Tuning a nanobody against a viral coil-containing protein

The target is a coil-containing protein from an unclassified Caudoviricetes virus, possibly just one domain of it: MAETYKPTSAMASAARRAKKMRDSQPPSNQGMTATGLARMNQLINREPLSLSVVKRMYSFFSRHEVDKKSSSWKKGNSKGEQGWLGWGGDAGYSWSRAIVNRENRAKN

The starting binder is a nanobody, with both chains numbered sequentially rather than by an antibody scheme: QVQLVESGGGLVQPRGSLRLSCAASGFSISQALMSWYRQAPGKEREMVSTIIILIDEINYSDSVKGRFTISRDNAKNTVYLHMNSLKPEDTAVYYCNARHGGRNPWGQGTQVTVSS

A model of the two together, with the target as the first chain:
Amino acid sequence: MAETYKPTSAMASAARRAKKMRDSQPPSNQGMTATGLARMNQLINREPLSLSVVKRMYSFFSRHEVDKKSSSWKKGNSKGEQGWLGWGGDAGYSWSRAIVNRENRAKN
Amino acid sequence: QVQLVESGGGLVQPRGSLRLSCAASGFSISQALMSWYRQAPGKEREMVSTIIILIDEINYSDSVKGRFTISRDNAKNTVYLHMNSLKPEDTAVYYCNARHGGRNPWGQGTQVTVSS
């Protein structure tokens, strides 16, 4: 049986903020793909996640971190911010990074 | 300092092959999104291929599928673009790009010219 990883309460809180933020926006400014929305719901419910999913989360955060510097992100309620929070926010980034790094060390 | 350096471009005949290299320094590619883009004169820069290295998720533009292959060597901190069955329309400057940890560096580019 493969090990699973339960999201923290901070990650669930970030995902709930993403849902509230997204629901407050007109359709033209509602972010997240179907995959992003599914991830958000998993985090809200703190559903255990596979290592494969955790790696996808870390990859998402790592490649989108630069977008936090954009003017649209700084104005608030951007599609980028909705996605970031929907995947667990800064808490999700730290959490997924720690798991990936721990699993890499275990192979040594 | 973060840097990407492309190499391996040149002049090649149609249906020929080339291998481009992108050597990264100042960061590890092992957890980055690495990409190849190209820009022909008078055209916008377009995506050619991407690899999310941590999960080995690879994508290609429709124009290069089946002809180009992206690969990596994490030990050499390098990604490659293997280009086969080259066509004159593949003529462009090819750029390497990375996204990781709040950084989005570009290389200086390497020219690929496919003679008609």

All structures and effects on binding here are a model's plausible predictions, not measurements.

Design 1 makes the CDR3 changes Arg99→Glu and His100→Phe. Arg99 lies against target Arg63, hydrogen-bonds to its backbone and forms a salt bridge with target Asp67, while His100 hydrogen-bonds to target Ser62. Is predicted binding diminished?

Result: Yes, greatly, and the model finds no reliable docking. Glutamate may be repelled by target Asp67 and phenylalanine cannot keep histidine's hydrogen bond, but this pair does not separate the effects.

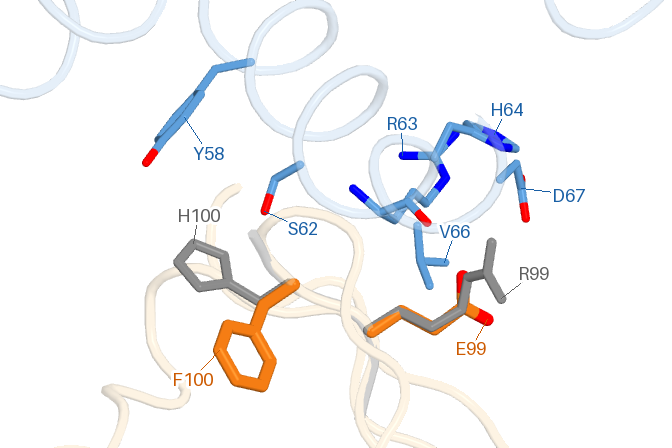
Arg99→Glu and His100→Phe overlaid on the earlier pose near target Ser62, Arg63 and Asp67, with old side chains gray, new ones orange and target residues blue. Each close-up shows one of several predicted models, with close polar atoms joined by dashes; a bond that most other predictions lack is treated as absent in the text.

Design 2 replaces the same polar pair through Arg99→Phe and His100→Val. Does this compromise predicted binding relative to the working design, still the starting sequence?

Result: Yes, severely. The binder's placement becomes uncertain, plausibly because neither hydrophobic side chain can supply the lost polar bonds.

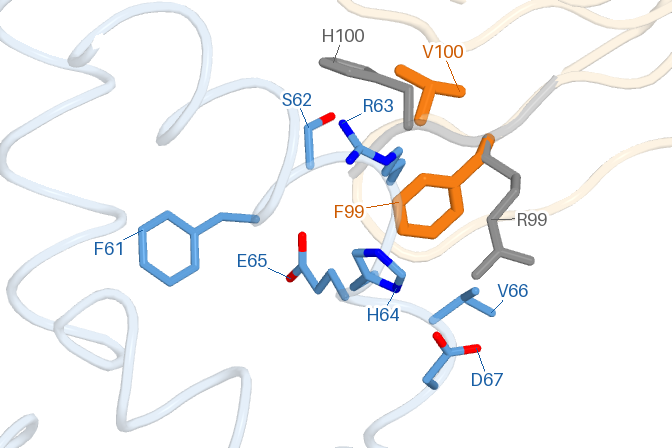
Arg99→Phe and His100→Val overlaid on the earlier pose near target Ser62, Arg63 and Asp67.

Design 3 combines Leu54→Glu in CDR2 with Arg103→Ile in CDR3. Leu54 rests against target Lys55, Tyr58 and Val100, while Arg103 only grazes target Val66. How does this alter modelled recognition of the target?

Result: Recognition worsens sharply, with no dependable pose. A charge pressed against a largely nonpolar patch is the likelier cause, though neither change is tested alone.

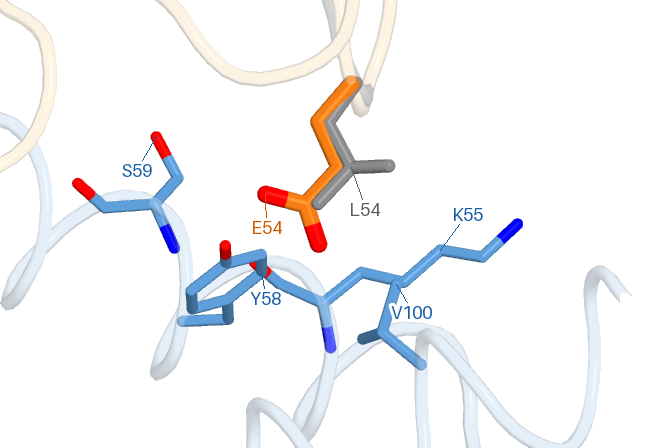
Leu54→Glu overlaid on the earlier pose near target Lys55, Tyr58 and Val100.

Design 4 makes only Arg99→Glu, at the residue that contacts target Arg63 and Asp67. How does it compare with the working design?

Result: It probably underperforms by a wide margin, and no convincing complex forms. This change suffices without His100→Phe, presumably because it puts a negative charge by an acidic stretch of the target.

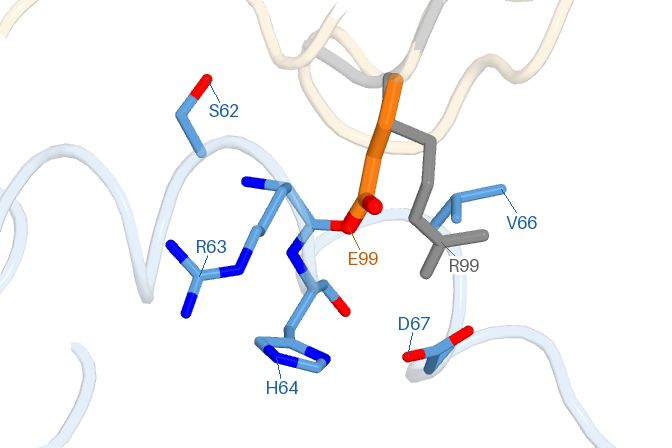
Arg99→Glu overlaid on the earlier pose near target Arg63 and Asp67.

Design 5 makes Ile52→Val and Leu54→Val in CDR2. Ile52 touches target Arg63, and Leu54 meets target Lys55, Tyr58 and Val100. Is the pair expected to enhance or reduce affinity?

Result: It is expected to reduce it, and the docking is unsettled. Valine is hydrophobic but smaller, so one or both positions may no longer fill the space against the target helix.

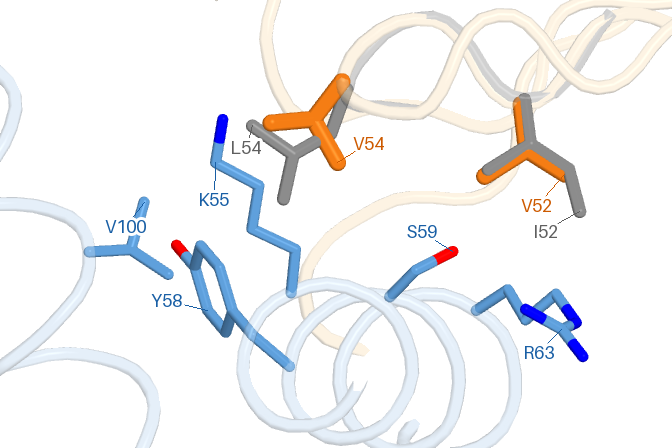
Ile52→Val and Leu54→Val overlaid on the earlier pose near target Lys55, Tyr58, Arg63 and Val100.

Design 6 makes Arg103→Leu, where the arginine just brushes target Val66. Is predicted binding diminished?

Result: No, it is enhanced, and this becomes the working design. Leu103 has no lasting contact with the target, so contacts do not explain the gain. An effect on the shape or charge of CDR3 is possible.

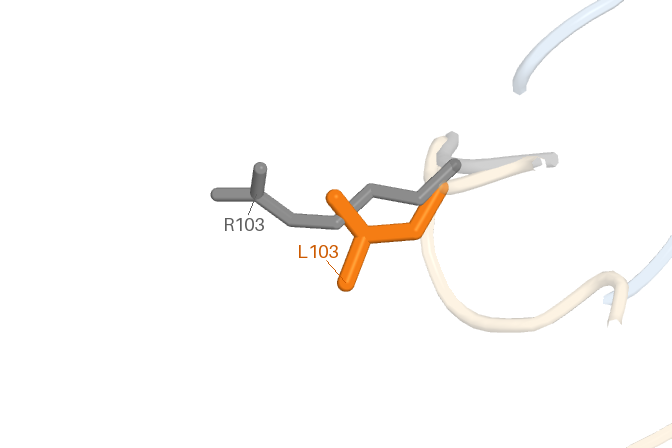
Arg103→Leu, with no target residue near enough to be drawn.

Design 7 makes Ile52→Arg and Leu54→Thr. Ile52 now lightly touches target Ser59 and Arg63, and Leu54 still sits against target Lys55, Tyr58 and Val100. Does this compromise predicted binding?

Result: Yes, heavily, leaving no trustworthy pose. The new arginine may be repelled by target Arg63, and threonine offers less nonpolar surface than leucine. Either could be responsible.

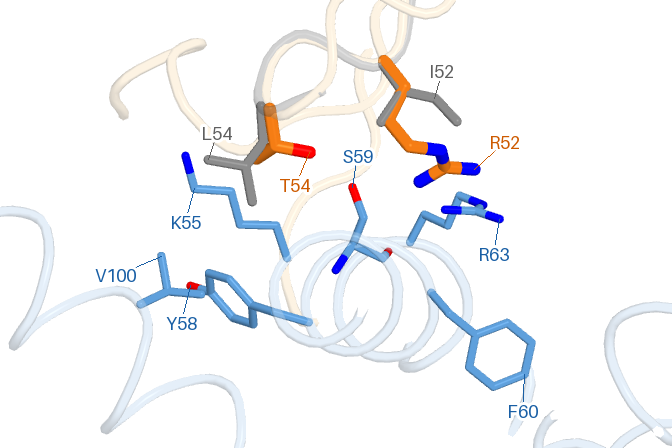
Ile52→Arg and Leu54→Thr overlaid on the earlier pose near target Tyr58, Ser59, Arg63 and Val100.

Design 8 makes Arg99→Gln, replacing the side chain that reaches target Arg63 and pairs with target Asp67. How does this alter modelled recognition?

Result: Recognition improves, and the working design now carries Gln99 with Leu103. Gln99 instead lies against target Glu65 and hydrogen-bonds to it. The binder also sits differently, with its Glu57, which began paired with target Arg56, now at target Ser59 and Arg63. A neutral amide can donate a hydrogen bond to a carboxylate, as glutamate ordinarily cannot, and may permit a better overall fit than arginine.

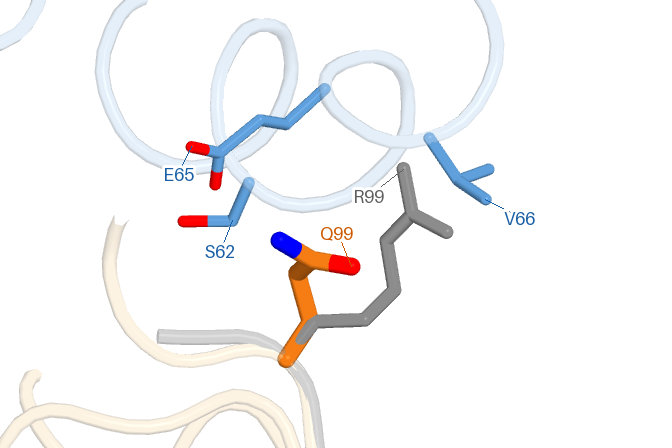
Arg99→Gln near target Ser62, Glu65 and Val66, with the old binder overlaid on the new pose.

Design 9 makes Gln99→Phe, at the residue bonded to target Glu65. How does it compare with the working design?

Result: It probably performs far worse, and the model cannot settle on a placement. Like glutamate, phenylalanine lacks the side-chain hydrogen-bond donor that glutamine and arginine share, which may be what this position needs.

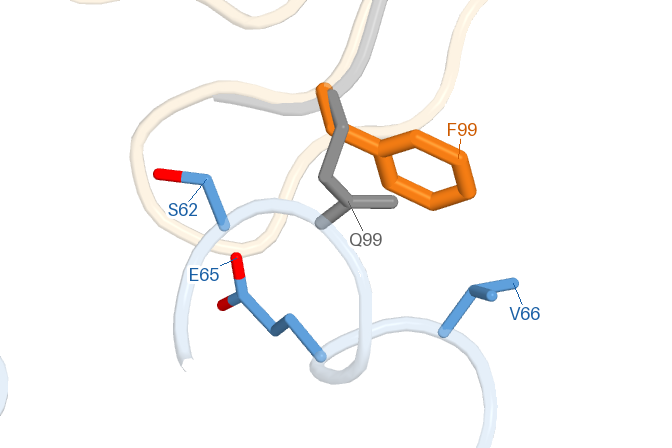
Gln99→Phe overlaid on the earlier pose near target Ser62, Glu65 and Val66.

Design 10 pairs Ser28→Thr in CDR1 with Gln99→Arg. Ser28 has no regular target contact, and Gln99 engages target Glu65. Is this expected to enhance or reduce affinity?

Result: It is expected to reduce it. Thr28 also stays clear of the target. Arg99 regains its contacts with target Arg63 and Asp67, and binder Asn104 meets target Val66, but binder Leu54 loses target Asn101. In line with design 8, arginine seems to favor a poorer arrangement despite its salt bridge, though Thr28 may contribute.

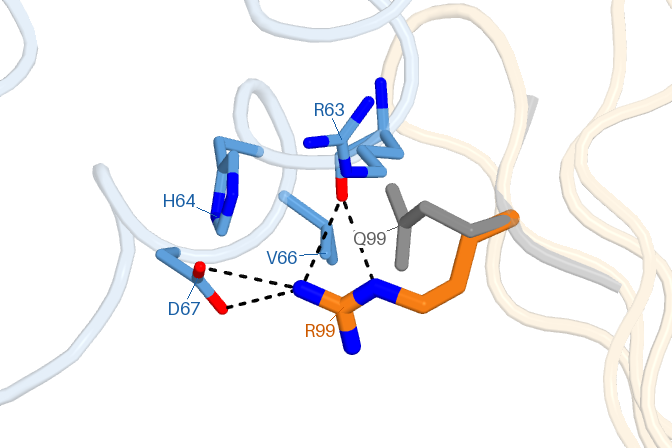
Gln99→Arg near target Arg63, Val66 and Asp67, with the old binder overlaid on the new pose.

Design 11 makes Leu54→Tyr and, in CDR3, Gly101→Asn. Leu54 nestles against target Tyr58, Val100 and Asn101, its backbone hydrogen-bonding to target Asn104. Gly101 skims target Glu65. Is predicted binding diminished?

Result: Yes, markedly, with no credible docking. Tyrosine may be too bulky for leucine's niche, or asparagine may restrict a loop that uses glycine's flexibility.

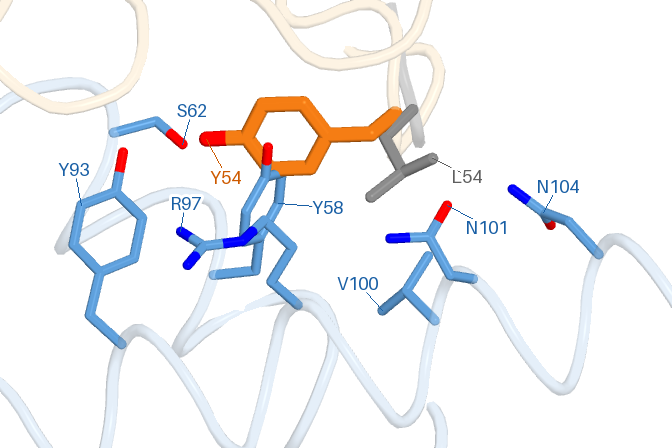
Leu54→Tyr overlaid on the earlier pose near target Tyr58, Val100, Asn101 and Asn104.

Design 12 makes Ile52→Gln and Gln99→Trp. Ile52 lies along target Tyr58, Ser59 and Ser62, and Gln99 bonds to target Glu65. Does this compromise predicted binding?

Result: Yes, severely, and the pose is unreliable. Position 52 becomes polar while position 99 takes a large, rigid ring, and either could spoil the fit.

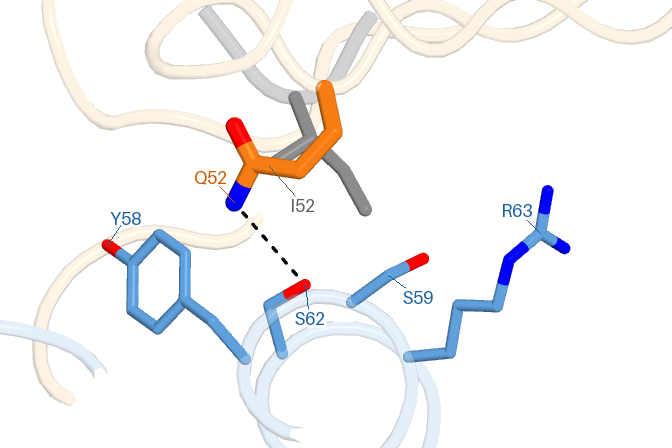
Ile52→Gln near target Tyr58, Ser59, Ser62 and Arg63.

Design 13 makes Ile52→Val and Leu54→Asn. These residues both touch target Tyr58, with Ile52 extending to target Ser59 and Ser62, and Leu54 to target Val100, Asn101 and Asn104. How does this alter modelled recognition?

Result: Recognition worsens greatly, and no clear binding mode emerges. Asparagine resembles leucine in shape but is polar, so it may suit the patch poorly, although the smaller Val52 could share the blame.

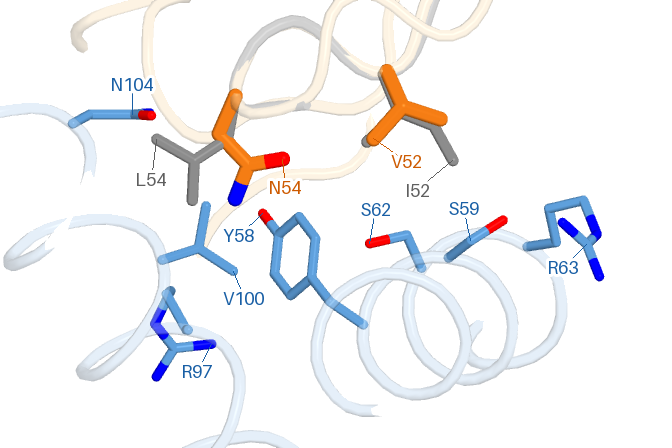
Ile52→Val and Leu54→Asn overlaid on the earlier pose near target Tyr58, Ser59, Ser62 and Val100.

Design 14 makes Leu33→Pro in CDR1 and Glu57→Asp in CDR2. Leu33 leans on target Ser62 and Arg63. Glu57 hydrogen-bonds to target Ser59 and forms a salt bridge with target Arg63. How does it compare with the working design?

Result: It probably underperforms badly. Pro33 keeps target Ser62 and Asp57 keeps target Ser59, but both lose target Arg63, plausibly for lack of reach. Binder Gln31, Ile52 and Leu54 also lose their respective contacts with target Asn101, Ser62 and Tyr58. New contacts, including binder Asn59 against target Arg63, apparently do not compensate.

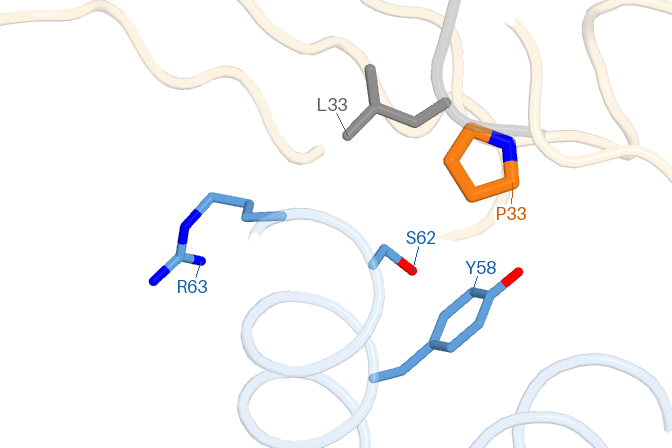
Leu33→Pro near target Tyr58, Ser62 and Arg63.

Design 15 makes Ile52→Tyr and Ile55→Gln in CDR2. Ile52 contacts target Tyr58, Ser59 and Ser62, while Ile55 covers target Lys55, Tyr58, Ser59 and Val100. Is this expected to enhance or reduce affinity?

Result: It is expected to reduce it greatly, with the binder's position left in doubt. Tyrosine may crowd the helix, and glutamine may be too polar to cover this surface well.

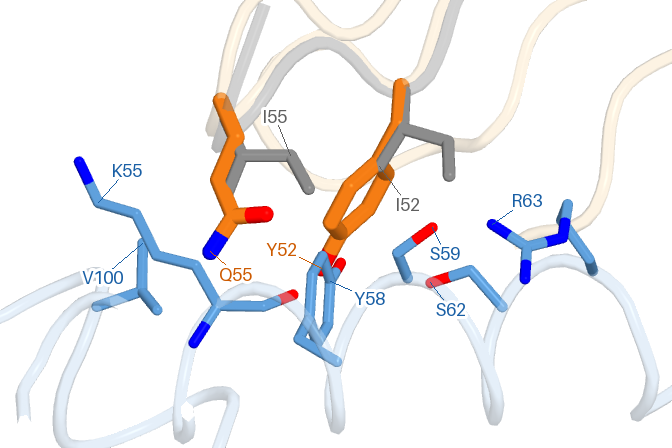
Ile52→Tyr and Ile55→Gln overlaid on the earlier pose near target Lys55, Tyr58, Ser59 and Val100.

Design 16 makes Ile29→Val in CDR1 and Ile53→Val in CDR2. Neither isoleucine touches the target consistently. Is predicted binding diminished?

Result: No, it is enhanced, and both valines join the working design. They make no steady target contact either, but neighboring Leu54 gains one with target Arg97. The smaller side chains may let the loops settle more favorably, though neither can be credited alone.

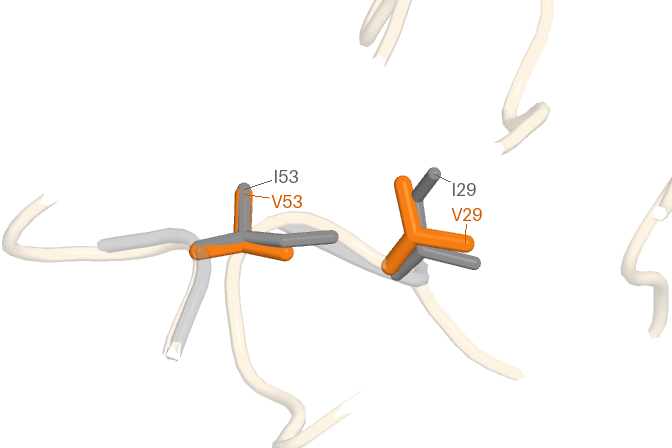
Ile29→Val and Ile53→Val, with no target residue near enough to be drawn.

Design 17 makes only Ile52→Thr, where isoleucine now spans target Tyr58, Ser59, Ser62 and Arg63. Does this compromise predicted binding?

Result: Yes, severely, and the model loses any dependable docking. Threonine keeps isoleucine's branching but is smaller and polar. Together with the earlier replacements, this suggests that both size and hydrophobicity matter here.

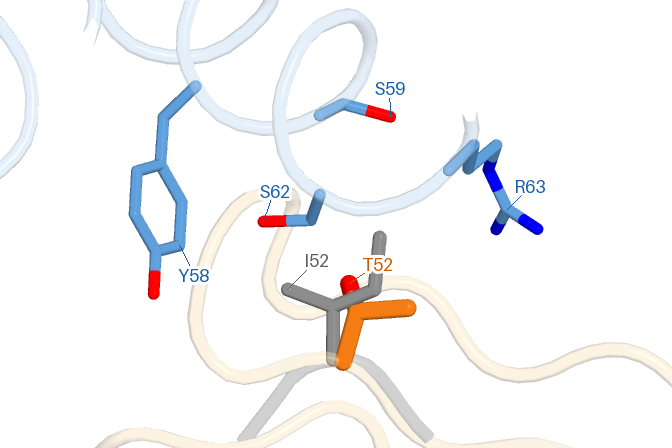
Ile52→Thr overlaid on the earlier pose near target Tyr58, Ser59, Ser62 and Arg63.

Design 18 makes Gln31→His in CDR1 and Gly101→Tyr. Gln31 hydrogen-bonds to target Asn101, and Gly101 has only a glancing contact with target Glu65. How does this alter modelled recognition?

Result: Recognition worsens. Tyr101 rests against target Tyr93 and Arg97, hydrogen-bonds to the latter and makes a backbone hydrogen bond to target Glu65. However, His31 merely grazes target Tyr58 and Asn101, binder Leu33 loses target Arg63, and binder Leu54 loses target Asn101. The additions seem not to repay these losses, and either change could be the cause.

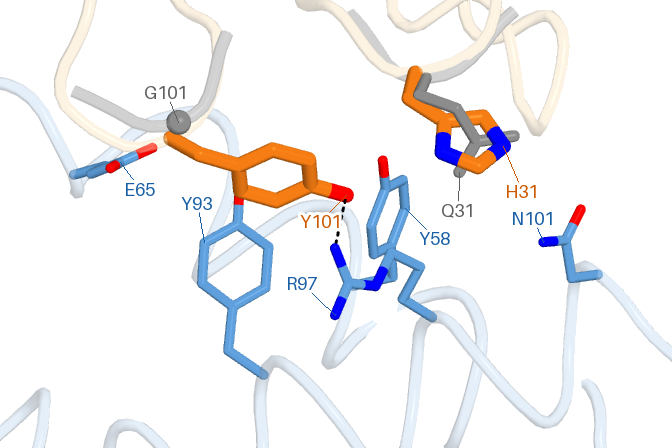
Gln31→His and Gly101→Tyr near target Tyr58, Glu65, Tyr93, Arg97 and Asn101.

The best overall is design 16, which carries Ile29→Val, Ile53→Val, Arg99→Gln and Arg103→Leu. It has a confidently modelled interface and is predicted to bind far better than the start: QVQLVESGGGLVQPRGSLRLSCAASGFSVSQALMSWYRQAPGKEREMVSTIIVLIDEINYSDSVKGRFTISRDNAKNTVYLHMNSLKPEDTAVYYCNAQHGGLNPWGQGTQVTVSS

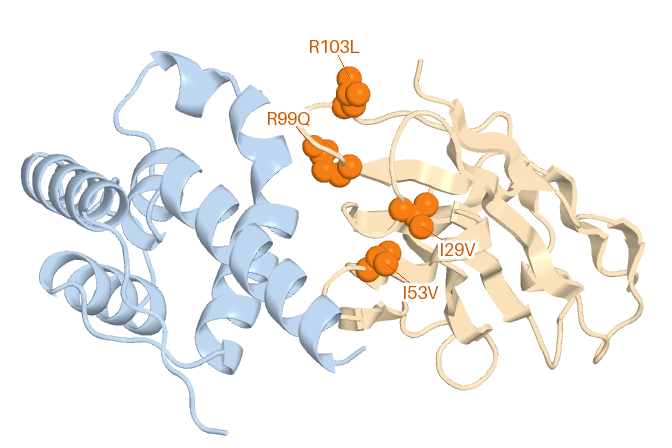
The final complex, with the target pale blue, the binder pale orange and side chains that differ from the start as orange spheres.

For this helical target surface, the predictions favor a CDR2 with medium-sized aliphatic side chains. Binder Ile52 follows target Tyr58, Ser59, Ser62 and Arg63, while Leu54 and Ile55 both contact target Tyr58 and Val100. Leu54 also reaches target Arg97 and Asn101 and bonds through its backbone to target Asn104. Every design with a smaller, polar, charged or aromatic replacement in this trio fares worse, though only Ile52→Thr is tested alone.

Around that core, the predictions favor keeping binder Leu33 against target Ser62 and Arg63, an acid as long as Glu57 to reach target Arg63, and Gln31 to hydrogen-bond with target Asn101, all on evidence from paired changes. At binder position 99 they prefer neutral, polar glutamine to arginine and strongly disfavor glutamate and aromatic rings, although its bond to target Glu65 is not among the final design's main contacts. Away from direct contact, they favor Leu103 and the Val29 and Val53 pair. They discourage adding a salt bridge or a bulky side chain at the expense of the existing fit.